# Redesigning an antibody against a Tat pathway signal sequence protein

The target is the Tat (twin-arginine translocation) pathway signal sequence protein, or possibly one domain of it: MPSTRRRFLVQTSSLGGLALLAGCAGLNADTPTIATLEIALENATEDAHIFHIAVETADGLGQWDSREVPPETREVVEREPDAEYDSVVIHGVVDEQTTRGEILDMDGTDRTEICPRIIFQYNTGSDPTILQSSDIRC

The starting antibody Fv, with VH and VL each numbered sequentially, is: VH: QVQLQESGPGLVKPSETLSLTCAVSGHSISSLGLWGWIRQPPGRGLEWIGSIRYTGTTYTNPSLKSRATISVDTSKNQFSLKLNSVTAADTAVYYCARLPRLAWDEEYWGQGTLVTVSS VL: DIQLTQSPSFLSASVGDRVTIICRASQGISWFLAWYQQKPGKAPKLLIYADFILQSGVPSRFSGSGSGTEFTLTISSLQPEDFATYYCQQHYSFPFTFGQGTKVEIK

Predicted starting complex, target first:
Amino acid sequence: MPSTRRRFLVQTSSLGGLALLAGCAGLNADTPTIATLEIALENATEDAHIFHIAVETADGLGQWDSREVPPETREVVEREPDAEYDSVVIHGVVDEQTTRGEILDMDGTDRTEICPRIIFQYNTGSDPTILQSSDIRC
Amino acid sequence: QVQLQESGPGLVKPSETLSLTCAVSGHSISSLGLWGWIRQPPGRGLEWIGSIRYTGTTYTNPSLKSRATISVDTSKNQFSLKLNSVTAADTAVYYCARLPRLAWDEEYWGQGTLVTVSS
Amino acid sequence: DIQLTQSPSFLSASVGDRVTIICRASQGISWFLAWYQQKPGKAPKLLIYADFILQSGVPSRFSGSGSGTEFTLTISSLQPEDFATYYCQQHYSFPFTFGQGTKVEIK
């Protein structure tokens, strides 16, 4: 049995006073809202598949939208959730397999709106995947 | 190791048919993706000629559609280009390639072959 | 057909420079633009697909951005092996079309 070694770093002294220099930038900063959400449904298989998507916000799960996507093609779906990005979850279903993706503020700026771009891909032999573009500019 | 290799005559007479074959090794041509032909006139930019899926479905640049035929032979692991009624304007380096269709598709290119159209 | 116009056509830069190449499409192509690098006597090599998907083995100093009709390839710190000609290519619709190229030369 390997022995467990523990080390701890004790940090004393007056850390506190100036720690509030970020007071305006705490978790109370204005969170960007999503103006336009683009989702590319990519069918990387040899068969047509029906992709199902729904966008969840703080108000709940939105309507499911279903698109039949031919083999080796893509279809783009656009939504305007008008919701804070960190309250938004994309739900995807294809070939009875589920996936979900959260939206990231990729550049952490003082933008009031972002326009994320998403690839929702299904490939035979792999779980469906979601990838967000680093470009969130409207 | 995946390799694509163009083969065919390097010199073609005007009004004749340019014919090229791409041999694929290290990878089955019977796979998803677009098997394509791209050309580049000397000192010039790239032009997509067309692509074919292993099922035989083709996509051809409209500017060349009346003259260009792309075909696939899965039993030989090869695909081919025929370009009819060539002129000096068809002189170019011809590349075969596996072009990515969707995200994460692998890309492969041949080394290219110069075809000169001259009498 | 969707025409792609690159600017500049030629760019002279030093090792370590930040390099920016612009590609403009004649109509909207959403985000479906690819970037290729080509060295003399060699086939093009795909760097970026769908504006932002960096290909395996391509250094992180390469990045893409843009949407609609204007796209940018950025090399954050130019290296000696980056002196080449760069092409944009739209994969939004057939026929696939390429920009005219941007040659990046050593200063």

Every structure here is computed, and every effect on binding is a prediction drawn from the modelled interface, not a measurement.

Step 1. Does VH L32->R make a stronger or a weaker binder than the starting design? A stronger one, by prediction. This CDR-H1 leucine rests against target T45, E46 and E72. Arginine keeps the E72 contact, lies against target A44 and hydrogen bonds to its backbone, while its own backbone bonds to E46. A long, positive side chain probably suits this acidic patch better than a purely greasy one. The variant becomes the incumbent, the design to beat.

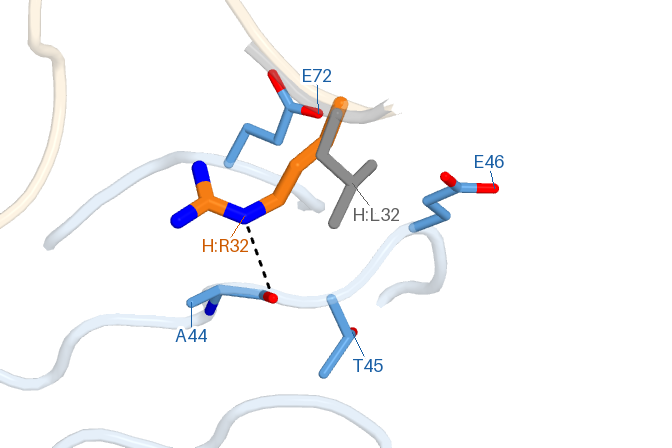
VH L32->R beside target A44, T45, E46 and E72, with the old side chain gray, the new one orange and target residues blue. Here and below, any dashes link polar atoms that lie close in one sampled model; the text counts only contacts that most of the models share.

Step 2. What is the verdict on VH G33->L/VH R53->S/VL Y49->F? Severely detrimental in the prediction. In the incumbent, VH G33 offers target E72 a backbone hydrogen bond and VH R53 forms a salt bridge with it, while framework VL Y49 only grazes target R74. The variant cannot be placed reliably. Removing the charge partner of E72 and crowding its neighborhood may be responsible, but the three replacements cannot be separated.

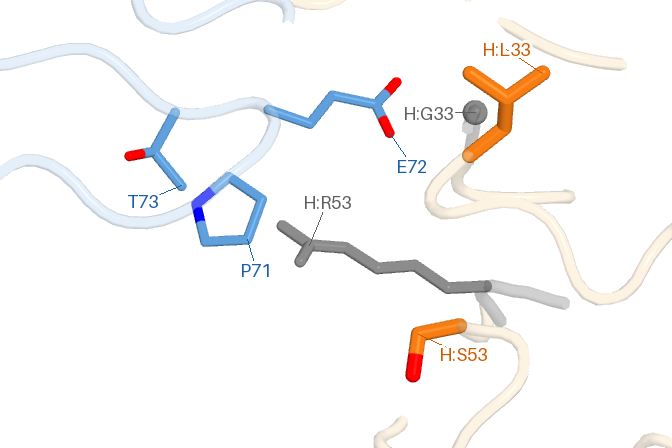
VH R53->S and VH G33->L near target P71, E72 and T73.

Step 3. Would VH L102->M outcompete the incumbent for the target? No, it is predicted to lose badly. At this CDR-H3 position, both side chains sit against target E42, A44, E72 and T73. The losses are in CDR-H1: VH R32 gives up its backbone bond to target E46 and its packing with E72, and VH G33 its bond to E72. Exchanging a branched side chain for a longer one may disturb how the neighboring loop sits.

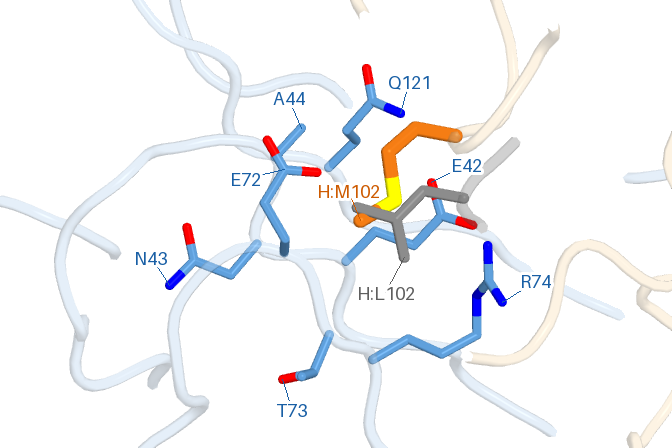
VH L102->M among target E42, A44, E72 and T73.

Step 4. Which better describes VH Y54->H/VL F52->S/VL I53->F, stronger than the incumbent or weaker? Stronger, as modelled, and all three replacements carry forward. VH H54 preserves the tyrosine's hydrogen bond to target E46. In CDR-L2, VL S52 trades packing against target I119 and S133 for hydrogen bonds along S133, S134 and D135. VL F53 covers target I119, L131, Q132 and S133, where isoleucine made little contact. Nearby, VL D51 gains a salt bridge to target R117. Polar and aromatic groups seem better matched to their surroundings, though no single replacement can take the credit.

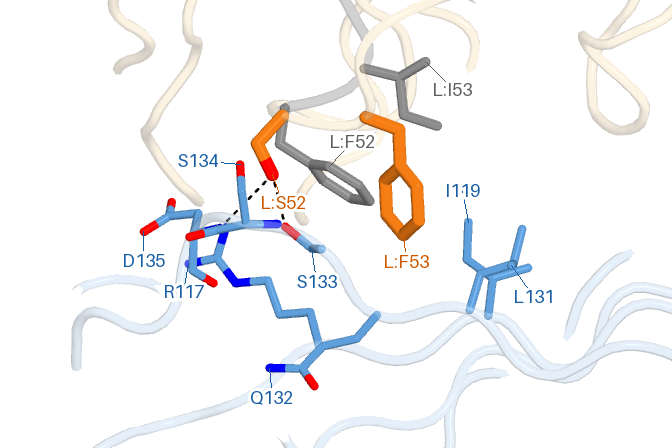
VL F52->S and VL I53->F with target I119, L131, S133, S134 and D135.

Step 5. How does VH S31->L/VL D51->N/VL S52->T fare? It is computed to be highly detrimental. VH S31 only brushes target E46, but VL D51 pairs with target R117 and VL S52 bonds to the target's S133 to D135 loop. Asparagine removes a charge, and threonine adds a methyl group amid those hydrogen bonds. Either could hurt, but the variant has no dependable structure to check.

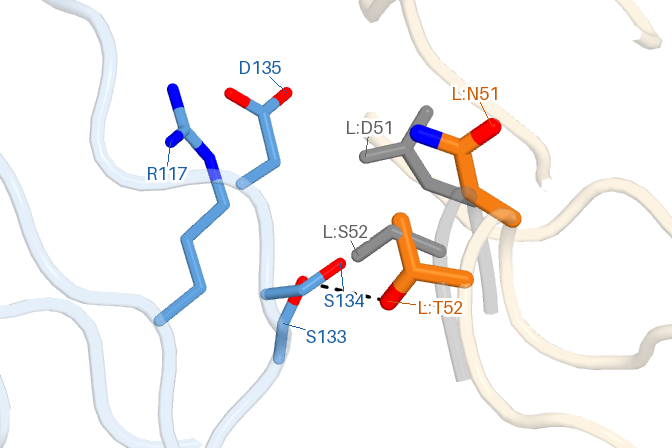
VL S52->T and VL D51->N near target R117, S133, S134 and D135.

Step 6. Could VH L102->N/VL F32->Y/VL A50->M/VL D51->N beat the incumbent? No, it is expected to fall far behind, and its position on the target is uncertain. The replacements make the well-packed VH L102 polar, enlarge VL F32 against target A40, R74 and V76, add bulk near target I119, and again neutralize the partner of target R117. Any of these could contribute.

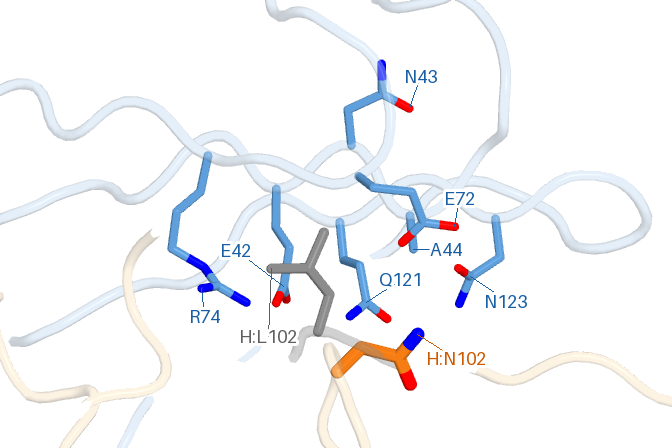
VH L102->N among target E42, A44, E72 and R74.

Step 7. Is VL D51->R a stronger binder than the incumbent, or a weaker one? Much weaker, by prediction. The aspartate lies near target D135, a like charge, as well as its salt bridge partner, target R117. Arginine could in principle pair with D135, yet no convincing complex emerges. The likely lesson is that R117 matters more here, and that a bulky positive residue is unwelcome beside it.

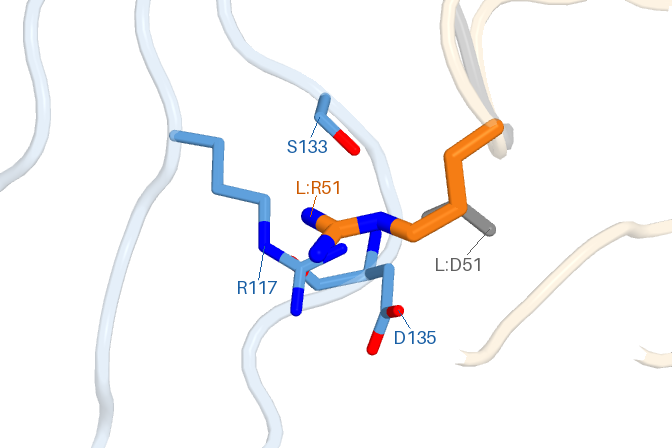
VL D51->R laid onto the earlier design's pose, with target R117, S133 and D135.

Step 8. What is the call on VH S31->N/VH R101->Q/VH D105->G? Detrimental, as computed. VH Q101 keeps the backbone bond to target R74, removes a like-charge encounter with it and bonds to the backbone of target E72. VH N31 loses a faint touch on target E46, and VH position 105 has no lasting contact either way. These contacts do not explain the decline.

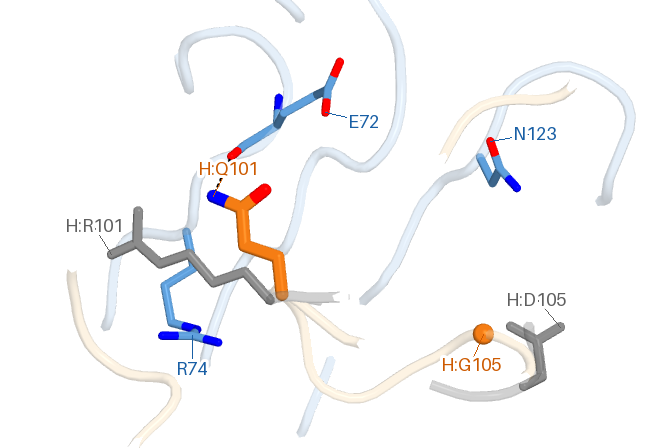
VH R101->Q and VH D105->G with target E72, R74 and N123.

Step 9. Would VL F32->Y win the target from the incumbent? No, it is predicted to lose. This CDR-L1 phenylalanine lies across target A40, R74 and V76. Tyrosine adds a hydrogen bond to R74 but lets go of A40 and V76, and VL H91 loses its own bond to R74. The hydroxyl apparently costs more than it returns, even with VH R32 gaining contacts at target T45 and E46.

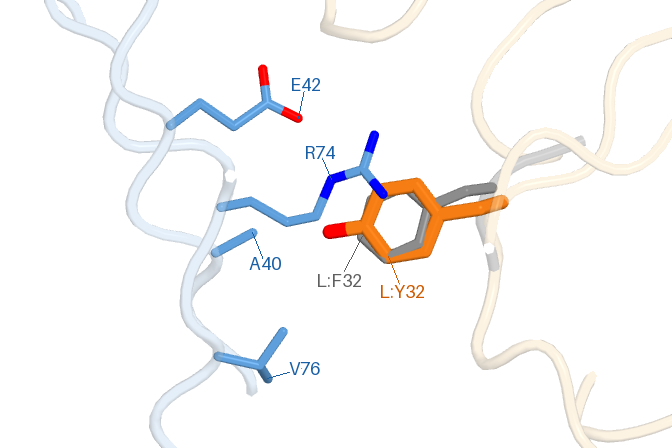
VL F32->Y beside target A40, E42, R74 and V76.

Step 10. Stronger or weaker: which describes VH L102->M/VH W104->N/VH E107->D/VL Y92->D? Stronger in the prediction, so it becomes the incumbent. VH M102 retains the leucine's contacts except target R74. VH W104 has no stable contact by now, and asparagine just reaches target L131. VH D107 stays off the target, while VL D92 skims R74 as the tyrosine did, perhaps adding some charge attraction. The contacts offer no clear explanation. Since methionine alone fares badly in step 3, its effect may depend on the surrounding sequence.

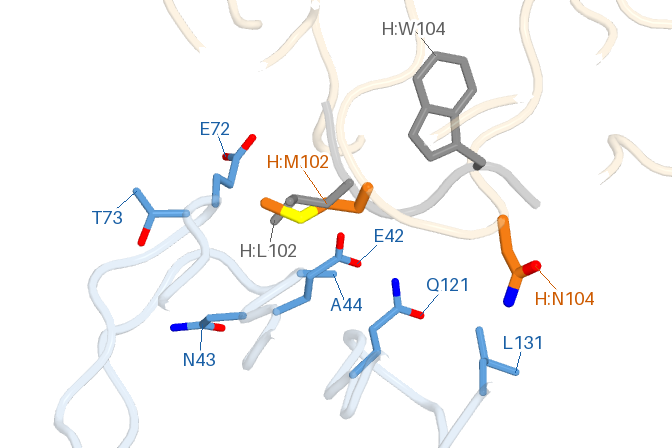
VH L102->M and VH W104->N with target E42, A44, E72, Q121 and L131.

Step 11. What is the verdict on VL F53->N? Strongly detrimental, as modelled. The phenylalanine spans target I119, L131, Q132 and S133. Asparagine leaves that surface for target F8, the antibody shifts, and VL W31 loses its packing with I119 and its hydrogen bond to target E38. This lone replacement suggests that the ring is an anchor a small polar group cannot supply.

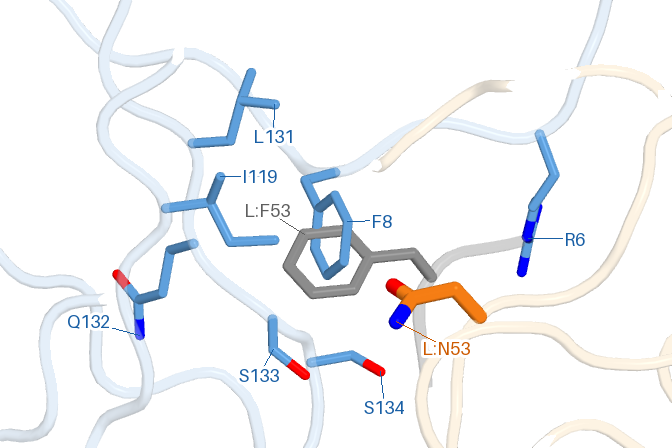
VL F53->N with target F8, I119, L131, Q132 and S133.

Step 12. Would VL W31->N/VL F32->D/VL F53->N outcompete the incumbent? No, the prediction puts it far behind, with no trustworthy binding arrangement. VL W31 covers target A40, R117 and I119, VL F32 meets target R74 and V76, and VL F53 holds the patch around target L131. Making all three small and polar presumably strips away much of the nonpolar contact. VL F53->N is already very costly alone, so the share of the other two is unknown.

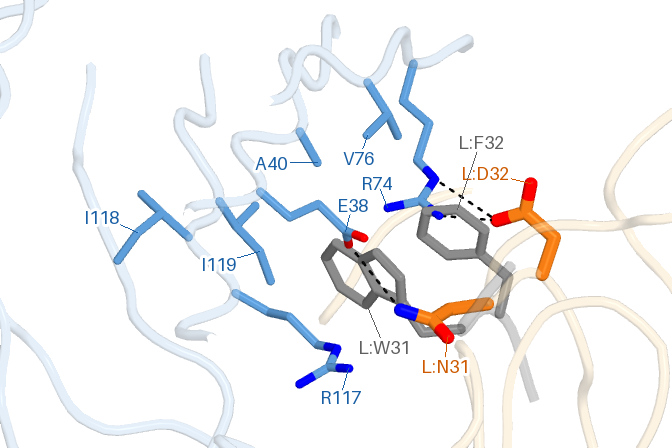
VL W31->N and VL F32->D near target E38, A40, R74, V76 and R117.

Step 13. Does VL P95->L give a stronger binder or a weaker one? A stronger one, by computation, and the replacement is kept. Neither residue at this CDR-L3 position makes lasting contact with the target. However, neighboring VL F94 now rests on target T73, and VH R32 gains a hydrogen bond to target N123. Releasing proline's backbone constraint may let the loop settle differently, an indirect benefit.

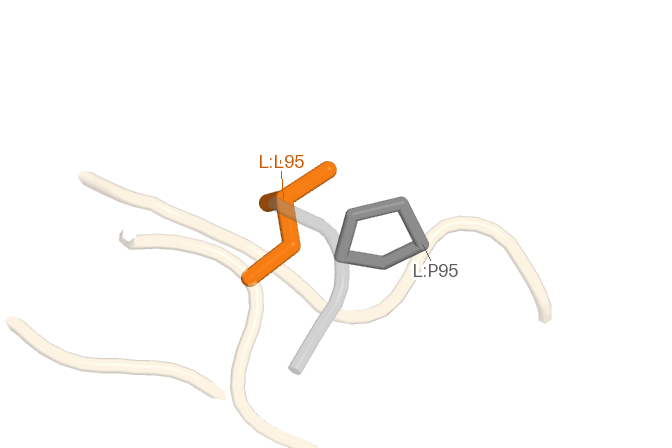
VL P95->L, with no target residue close enough to be drawn.

Step 14. How does VH R101->M/VL A50->K/VL S52->D turn out? Very detrimental, by prediction. VH M101 loses the arginine's hydrogen bonds with target E72 and R74. VL K50 gains a salt bridge to target E42 but approaches the positive R74. VL D52 exchanges a bond to target S133 for bonds to S134 and the D135 backbone, placing one acid beside another. The new bonds seem too little to offset the lost ones and the awkward charges.

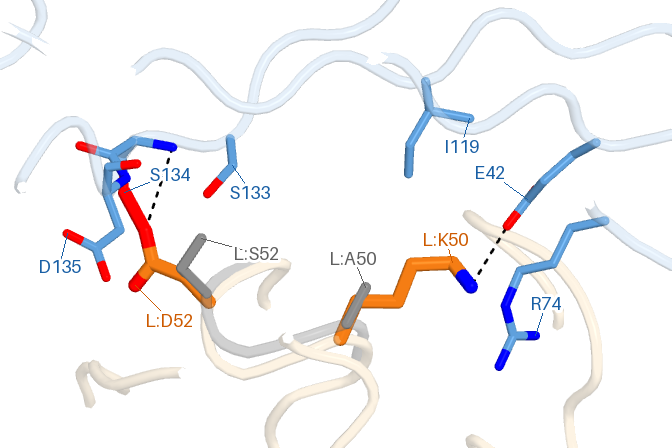
VL S52->D and VL A50->K with target E42, R74, S133, S134 and D135.

Step 15. Could VH T55->S/VL F32->G/VL F94->N outcompete the incumbent? Yes, it is expected to, and all three replacements stay. VH position 55 remains off the target, VL G32 gives up target R74 and V76, and VL N94 gives up target T73. Meanwhile VL W31 gains packing with target E38 and V76 and a backbone bond to R74. Glycine may give the tryptophan room to settle in, which the bulkier tyrosine of step 9 would not, although its contribution is not isolated.

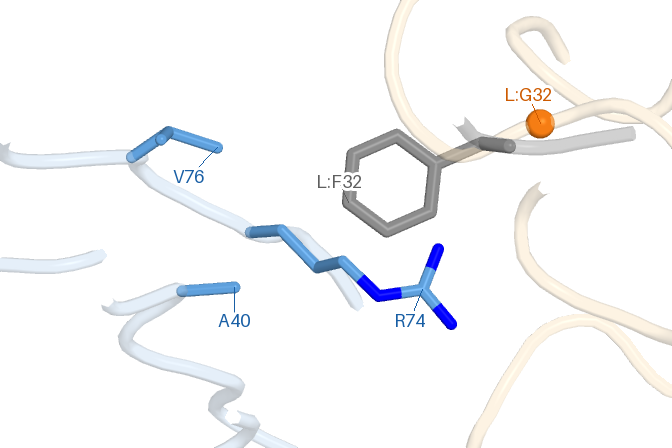
VL F32->G beside target A40, R74 and V76.

The step 15 variant is the best overall, with a confidently modelled interface and far better predicted binding than the start. It carries VH L32->R/Y54->H/T55->S/L102->M/W104->N/E107->D and VL F32->G/F52->S/I53->F/Y92->D/F94->N/P95->L.

Its sequence is: VH: QVQLQESGPGLVKPSETLSLTCAVSGHSISSRGLWGWIRQPPGRGLEWIGSIRHSGTTYTNPSLKSRATISVDTSKNQFSLKLNSVTAADTAVYYCARLPRMANDEDYWGQGTLVTVSS VL: DIQLTQSPSFLSASVGDRVTIICRASQGISWGLAWYQQKPGKAPKLLIYADSFLQSGVPSRFSGSGSGTEFTLTISSLQPEDFATYYCQQHDSNLFTFGQGTKVEIK

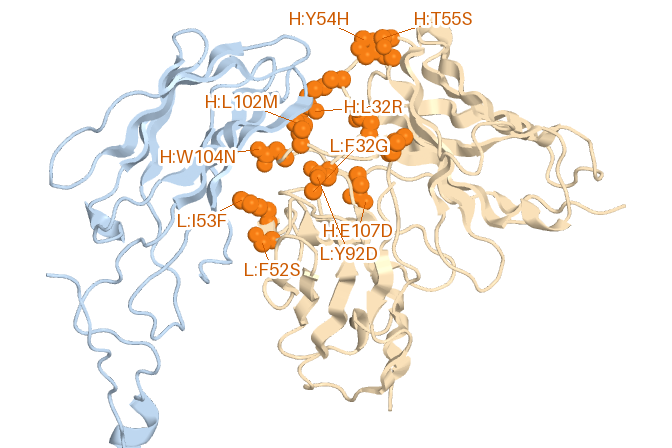
The whole final complex, with the target pale blue, the binder pale orange and side chains that differ from the start as orange spheres.

What does this target want from a binder? Around its acidic E46 and E72, the predictions favor positive or hydrogen-bonding side chains: VH R32, R53 and H54. In CDR-H3, they favor backbone bonds from VH R101 to target R74 and from VH A103 to target E42 and Q121, with VH N104 also bonding to Q121. VH position 102 suits a nonpolar side chain, leucine or methionine depending on context.

On the other half of the interface, the predictions favor two aromatic anchors: VL W31 over target A40, V76 and I119, and VL F53 over target I119 and L131. A small polar VL S52 suits the loop at target S133, and VL position 32 can do without a ring when W31 covers that ground. Aspartate remains the favored choice at VL position 51, although its salt bridge is not evident in the final complex.

The clearest things to avoid, each predicted to hurt by itself, are asparagine at VL 53, arginine at VL 51 and tyrosine at VL 32. The combined replacements also argue, less directly, against removing VH R53 or R101, the partners of target E72 and R74.